User: Here is the target, a jacalin-type lectin domain-containing protein from Peronospora, possibly just one domain of it: MLRLFVAALALIAGRVAASKNHTKVGRLFGGNTGRPFSDMDFVLRGQTVTSIKIRYGERVDGVGLGITQSSGKYEEMYHGGNTGNEHVWSLSQHEIITAIECHWRVKDGEIRIFYIEFMTSDRSISGGIPTRNIGSETAPSGHRLGGLYGTSGAGLNSVGAIWTRLE
And the starting 79-residue minibinder: NDDDEEDRDELREFLADFVEEFIEFVDDLIEELREVLGSGGSRSDRREAIELIIQEVSNFLFQFDMQLFIVLKQIRRRQ
Where do they meet?

Model: The binder's helix 2 lies across the target's V25–N32 stretch and reaches target M40, V106, I111 and Y149. Helix 1 lies along the target's N-terminal segment. Every structure and outcome here is computed, with no binding measurements behind it.

User: In the first round, what is the expected effect of the binder edits N59→I and Q67→D?

Model: They are expected to diminish binding greatly. Binder N59 hydrogen-bonds to the backbone of target L28 and G30, and binder Q67 to that of target V25. Isoleucine has no polar side-chain group, and aspartate is shorter and charged, so either could break these links. The variant has no reliable pose, and both edits are dropped.

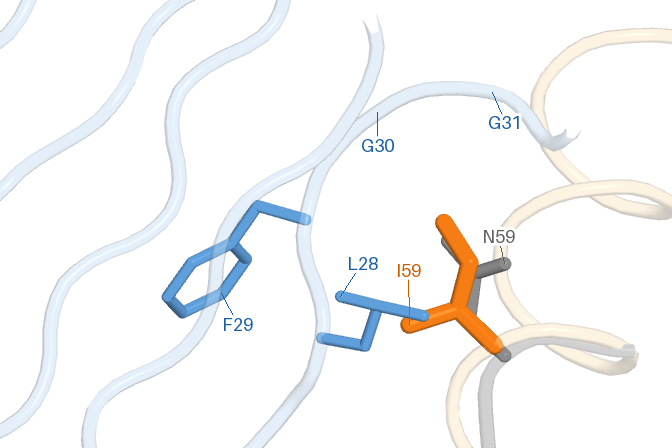
N59→I laid onto the earlier pose near target L28–G31, with the old side chain gray, the new one orange and target residues blue. These views use one predicted model apiece and draw its polar contacts as dashes; only those that persist from model to model count as bonds in the text.

User: If the binder carried Q63→E and Q67→K, would binding get stronger?

Model: No, it is predicted to weaken, so the starting design stays. Both binder glutamines hydrogen-bond to the backbone of target V25. Glutamate keeps glutamine's shape but cannot donate a hydrogen bond, which may matter at 63. With two edits and an uncertain pose, the cause stays open.

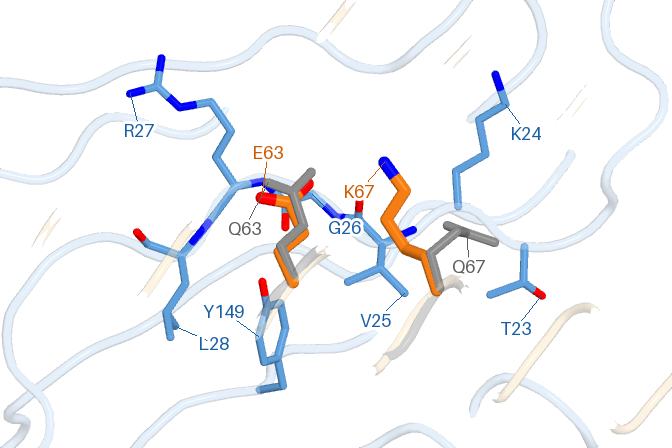
Q63→E and Q67→K laid onto the earlier pose near target T23–L28 and Y149.

User: What do E13→D and Q63→E do to affinity?

Model: They reduce predicted affinity and are not kept. Binder E13 hydrogen-bonds to target S19 and K20, which the shorter aspartate may not reach. No dependable pose emerges, but a second loss involving Q63→E casts suspicion on that edit.

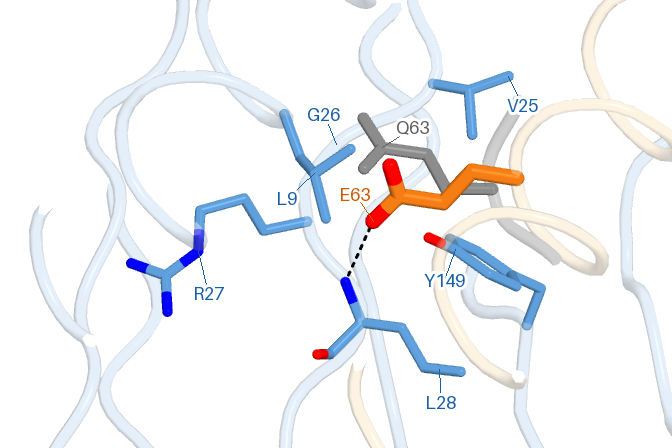
Q63→E near target V25–L28 and Y149.

User: Does the variant with E13→S, D27→N, E56→R and Q63→M enhance binding?

Model: No, modelled binding falls sharply, and the starting design stands. The edits shorten binder E13, remove the charge binder D27 pairs with target R3, and reverse that of binder E56, which grazes target W104. Methionine also lacks the amide of binder Q63. Any of these could contribute, and the pose is unresolved.

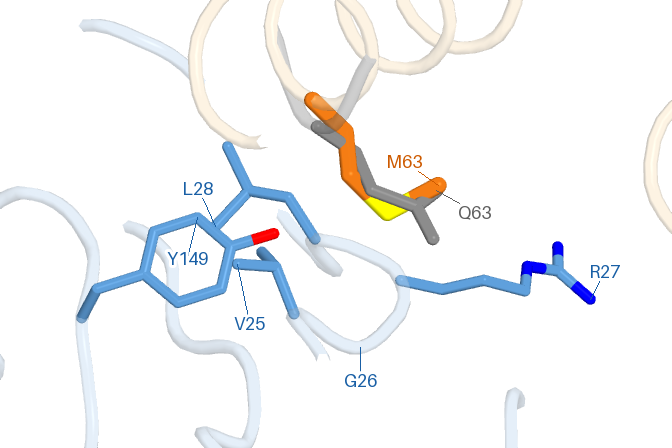
Q63→M laid onto the earlier pose near target V25–L28 and Y149.

User: How do E13→P and E56→K change affinity?

Model: They probably lower it a great deal, and are discarded. Proline gives up binder E13's hydrogen bonds to target S19 and K20 and tends to disrupt helices. Binder 56 has little contact to lose, though its charge reversal could matter. The model cannot place this variant reliably.

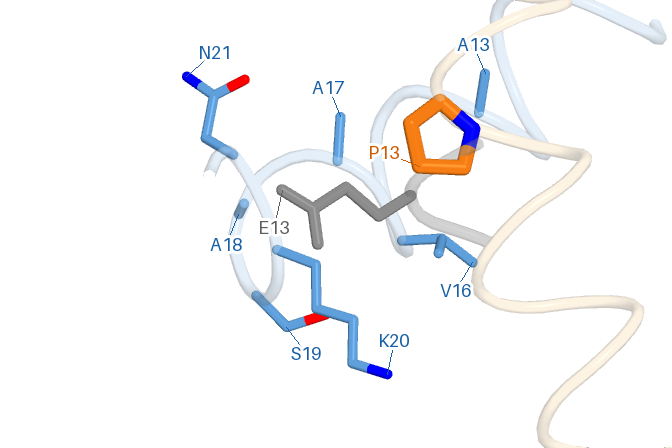
E13→P near target V16–N21.

User: What is the expected effect of E10→Q and Q55→A?

Model: They are expected to enhance binding greatly, making this the best design so far. Binder 10 only brushes target N21, before and after. Binder Q55 lies against target G31, N32 and I111, whereas alanine touches just G31. The pose shifts and binder S58 meets target N32. A small, helix-favoring residue may let the helix settle against this glycine-rich loop, though neither edit is tested alone.

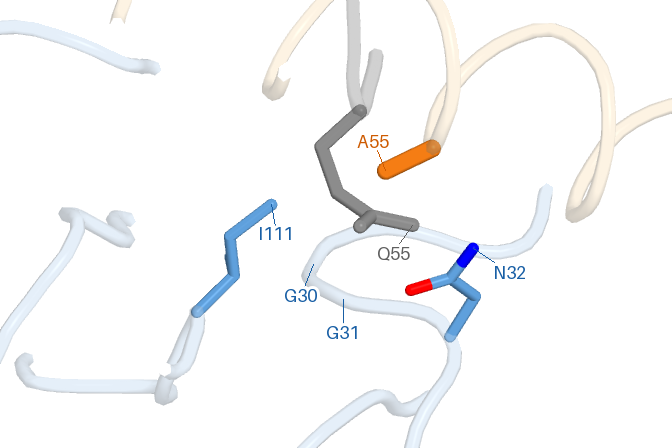
Q55→A near target G30–N32 and I111.

User: If that design carried E24→I, E32→V, A55→D and N59→M, would binding get stronger?

Model: No, it is predicted to weaken severely, so none is retained. Aspartate puts a charge where binder A55 meets target G31, and methionine cannot reproduce binder N59's hydrogen bonds to the loop. Binder E32 touches target L2, while binder E24 has no lasting contact. Without a trustworthy pose, the loop-facing edits are only suspects.

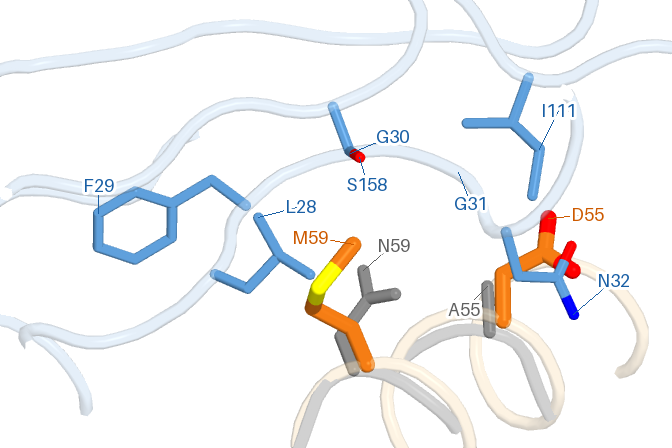
N59→M and A55→D laid onto the earlier pose near target L28–N32 and I111.

User: What do V36→T and E48→D do to affinity?

Model: They leave predicted affinity about the same and are not carried forward. Binder 36 makes no steady contact either way, and both acids at binder 48 rest against target V106. In the shifted pose, binder Q74 gains a hydrogen bond to target N21 while binder Q63 loses its packing against target V25, perhaps an even trade.

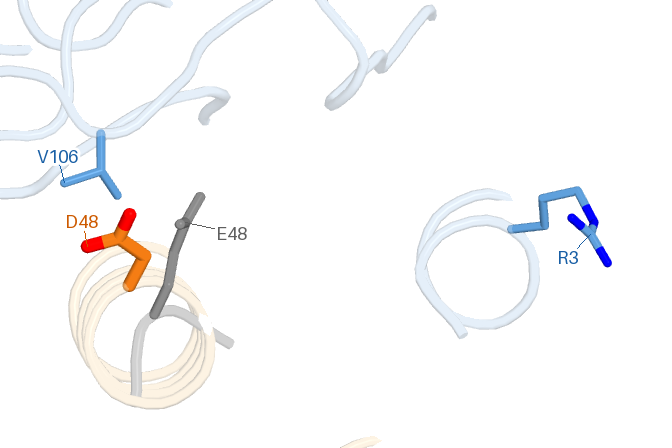
E48→D near target R3 and V106.

User: Does the variant with D9→R and E51→M enhance binding?

Model: Yes, it enhances predicted binding and becomes the best design so far. Binder E51 scarcely reaches target V106 and I111, but methionine lies against both, plus target G109. A flexible nonpolar chain plausibly suits that patch better than an acid. Binder 9 has no steady contact before or after, though it may contribute.

The pose also moves. Binder F62, M66 and F69 gain contact with target P36, S38 and M40, respectively, while binder Q63 loses packing and binder Q67 a hydrogen bond at target V25.

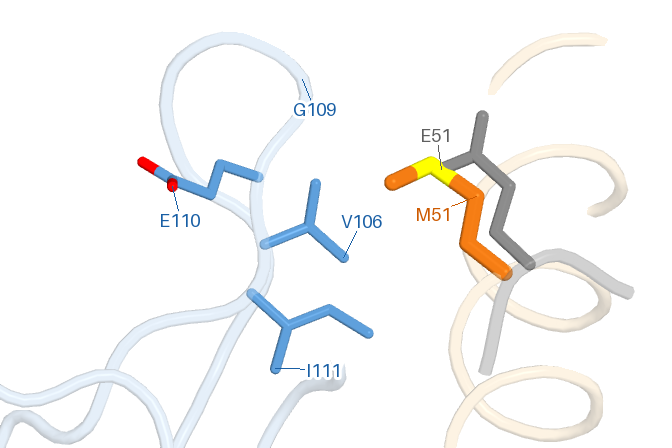
E51→M near target V106 and G109–I111.

User: How do E48→W, S58→Y, F69→L and I70→L change affinity?

Model: They probably lower it drastically, and all are dropped. Large rings replace binder E48 beside target V106 and binder S58 beside target N32, where they may not fit. The leucines reshape binder 69 and 70, which both cover target M40. The pose is too uncertain to separate these effects.

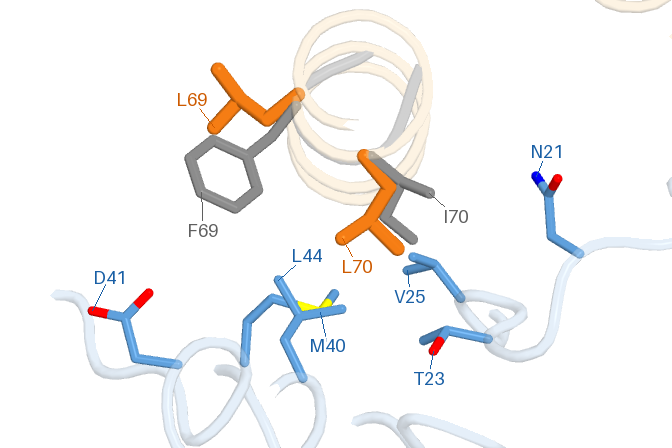
I70→L and F69→L laid onto the earlier pose near target T23, M40 and L44.

User: What is the expected effect of E13→M and N59→V?

Model: They are expected to diminish binding greatly, so neither stays. Binder E13 now just skims target V16, whereas binder N59 still hydrogen-bonds to the backbone of target G30. No clear pose forms. Isoleucine, methionine and valine at 59 all accompany large losses, suggesting that the amide matters.

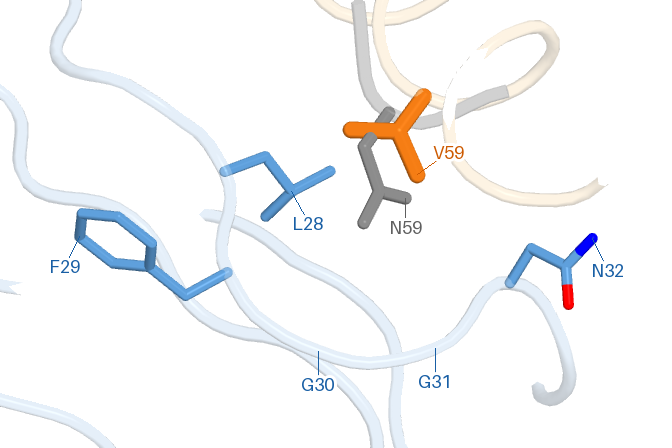
N59→V laid onto the earlier pose near target L28–N32.

User: If the binder carried D17→S, M51→I, M66→I and I70→F, would binding get stronger?

Model: No, it is predicted to weaken greatly, and the edits are set aside. Isoleucine at binder 51 loses target G109. At binder 66 it keeps target V25 and Y149 but loses S38, M40 and I162, so methionine's reach may matter. Binder A55 also leaves target N32, and binder 17 remains marginal. Binder F70 adds target N21 and L44, and binder K73 forms a salt bridge with target D41, but these gains apparently do not compensate.

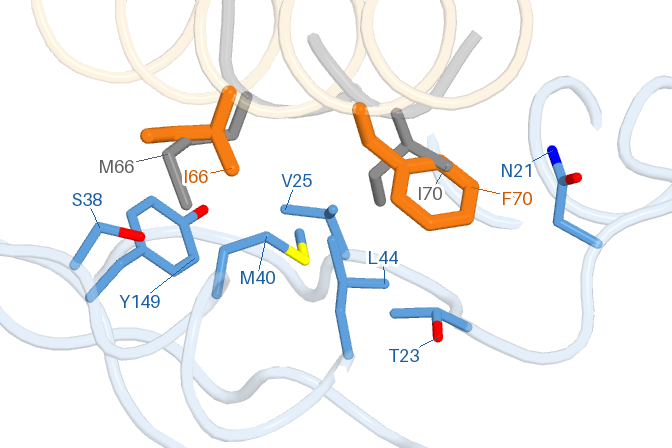
M66→I and I70→F near target V25, S38, M40, L44 and Y149.

User: What do A16→L and Q63→I do to affinity?

Model: They reduce predicted affinity steeply and are not kept. Binder A16 has no steady contact by now, while binder Q63 hydrogen-bonds to the backbone of target V25 and G26. Isoleucine's side chain cannot do that, making it the likelier cause, although the variant lacks a credible pose.

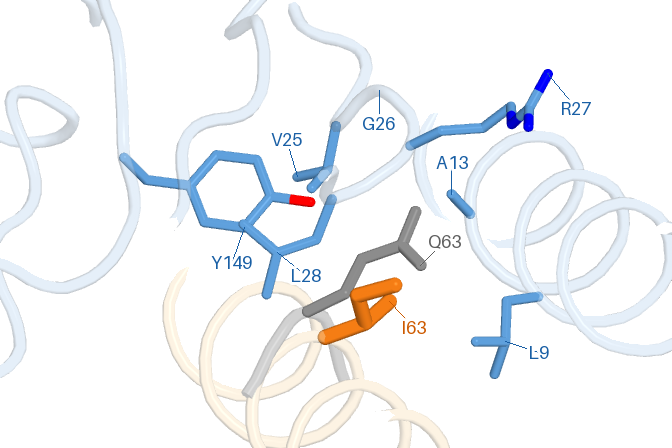
Q63→I near target V25–L28 and Y149.

User: Does the variant with D17→E, F62→R, Q67→K and K73→R enhance binding?

Model: Yes, it enhances modelled binding and becomes the best design so far. The contacts do not explain why. As the pose shifts, binder 62 keeps target L28 but loses P36, Y149 and G150, and binder 17 loses its faint touch on target V16. Binder 67 still meets target V25, and binder 73 target L44. Q67→K is evidently tolerable here, which points further toward Q63→E in the second round.

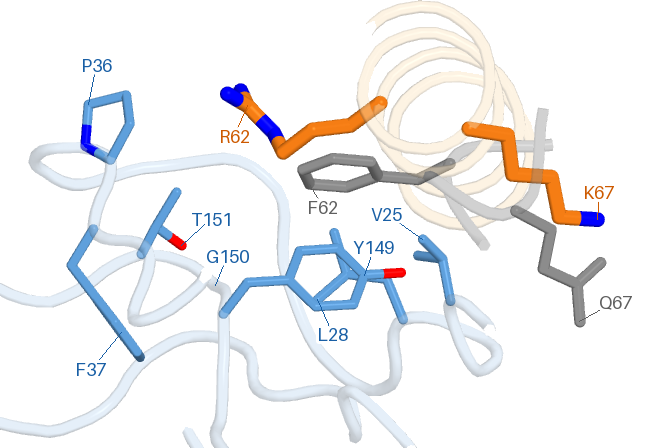
F62→R and Q67→K near target V25, L28, P36 and Y149.

User: How do Q63→E and I70→F change affinity?

Model: They probably lower it, so both are dropped. Glutamate at binder 63 rests against target R27 and L28 but loses the backbone hydrogen bonds to target V25 and G26, consistent with a need for a donor. Binder 70 keeps target T23 and M40. Binder F69 slips off target M40, while binder R73 gains a salt bridge with target D41.

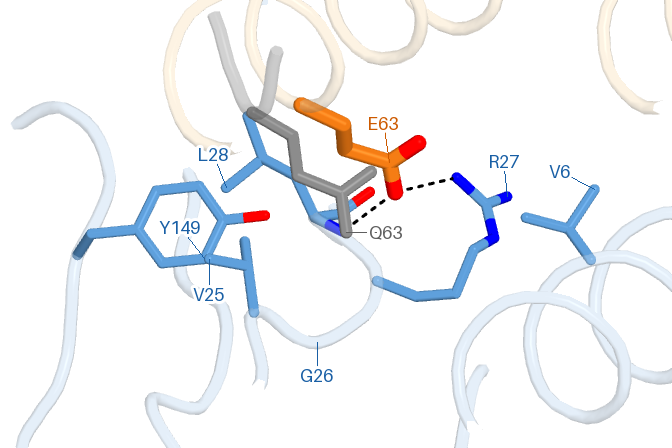
Q63→E near target V25–L28 and Y149.

User: Which design is best overall?

Model: The one carrying D9→R, E10→Q, D17→E, E51→M, Q55→A, F62→R, Q67→K and K73→R. It has a confidently modelled interface and is predicted to bind far better than the start.
Its sequence is: NDDDEEDRRQLREFLAEFVEEFIEFVDDLIEELREVLGSGGSRSDRREAIMLIIAEVSNFLRQFDMKLFIVLRQIRRRQ

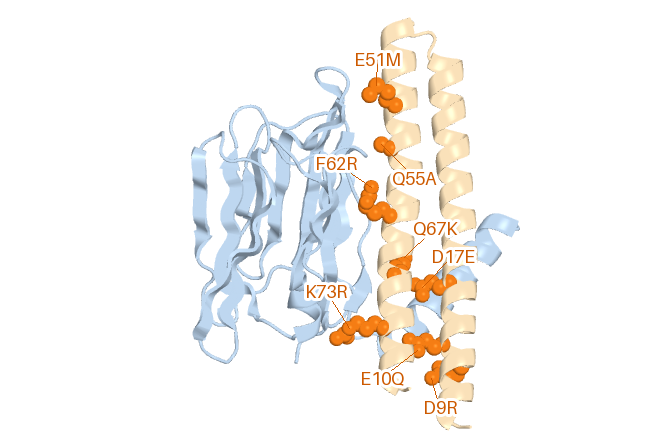
The final complex, with the target pale blue, the binder pale orange and side chains that differ from the start as orange spheres.

User: What does this target want from a binder?

Model: The predictions favor an interface carried by helix 2, with amides at binder N59 and Q63 hydrogen-bonding to the target backbone at G30–G31 and V25–G26. Nearby, they favor small residues, binder A55 and S58, against target G31 and N32.

Nonpolar side chains flank this center. Binder M51 and L52 cover target V106 and I111, while binder M66, F69 and I70 gather around target M40, with M66 also reaching target V25 and Y149. Long basic residues are accommodated at binder 62, 67 and 73. Helix 1 offers little direct contact, and its R9 sits near the like charge of target K20.

The predictions argue against nonpolar replacements at binder 59 or 63 and glutamate at 63. More tentatively, they disfavor an acid at 55, large rings at 48, 58 or 70, and isoleucine at 51 or 66. Every round combines edits, so each single-position preference remains an inference.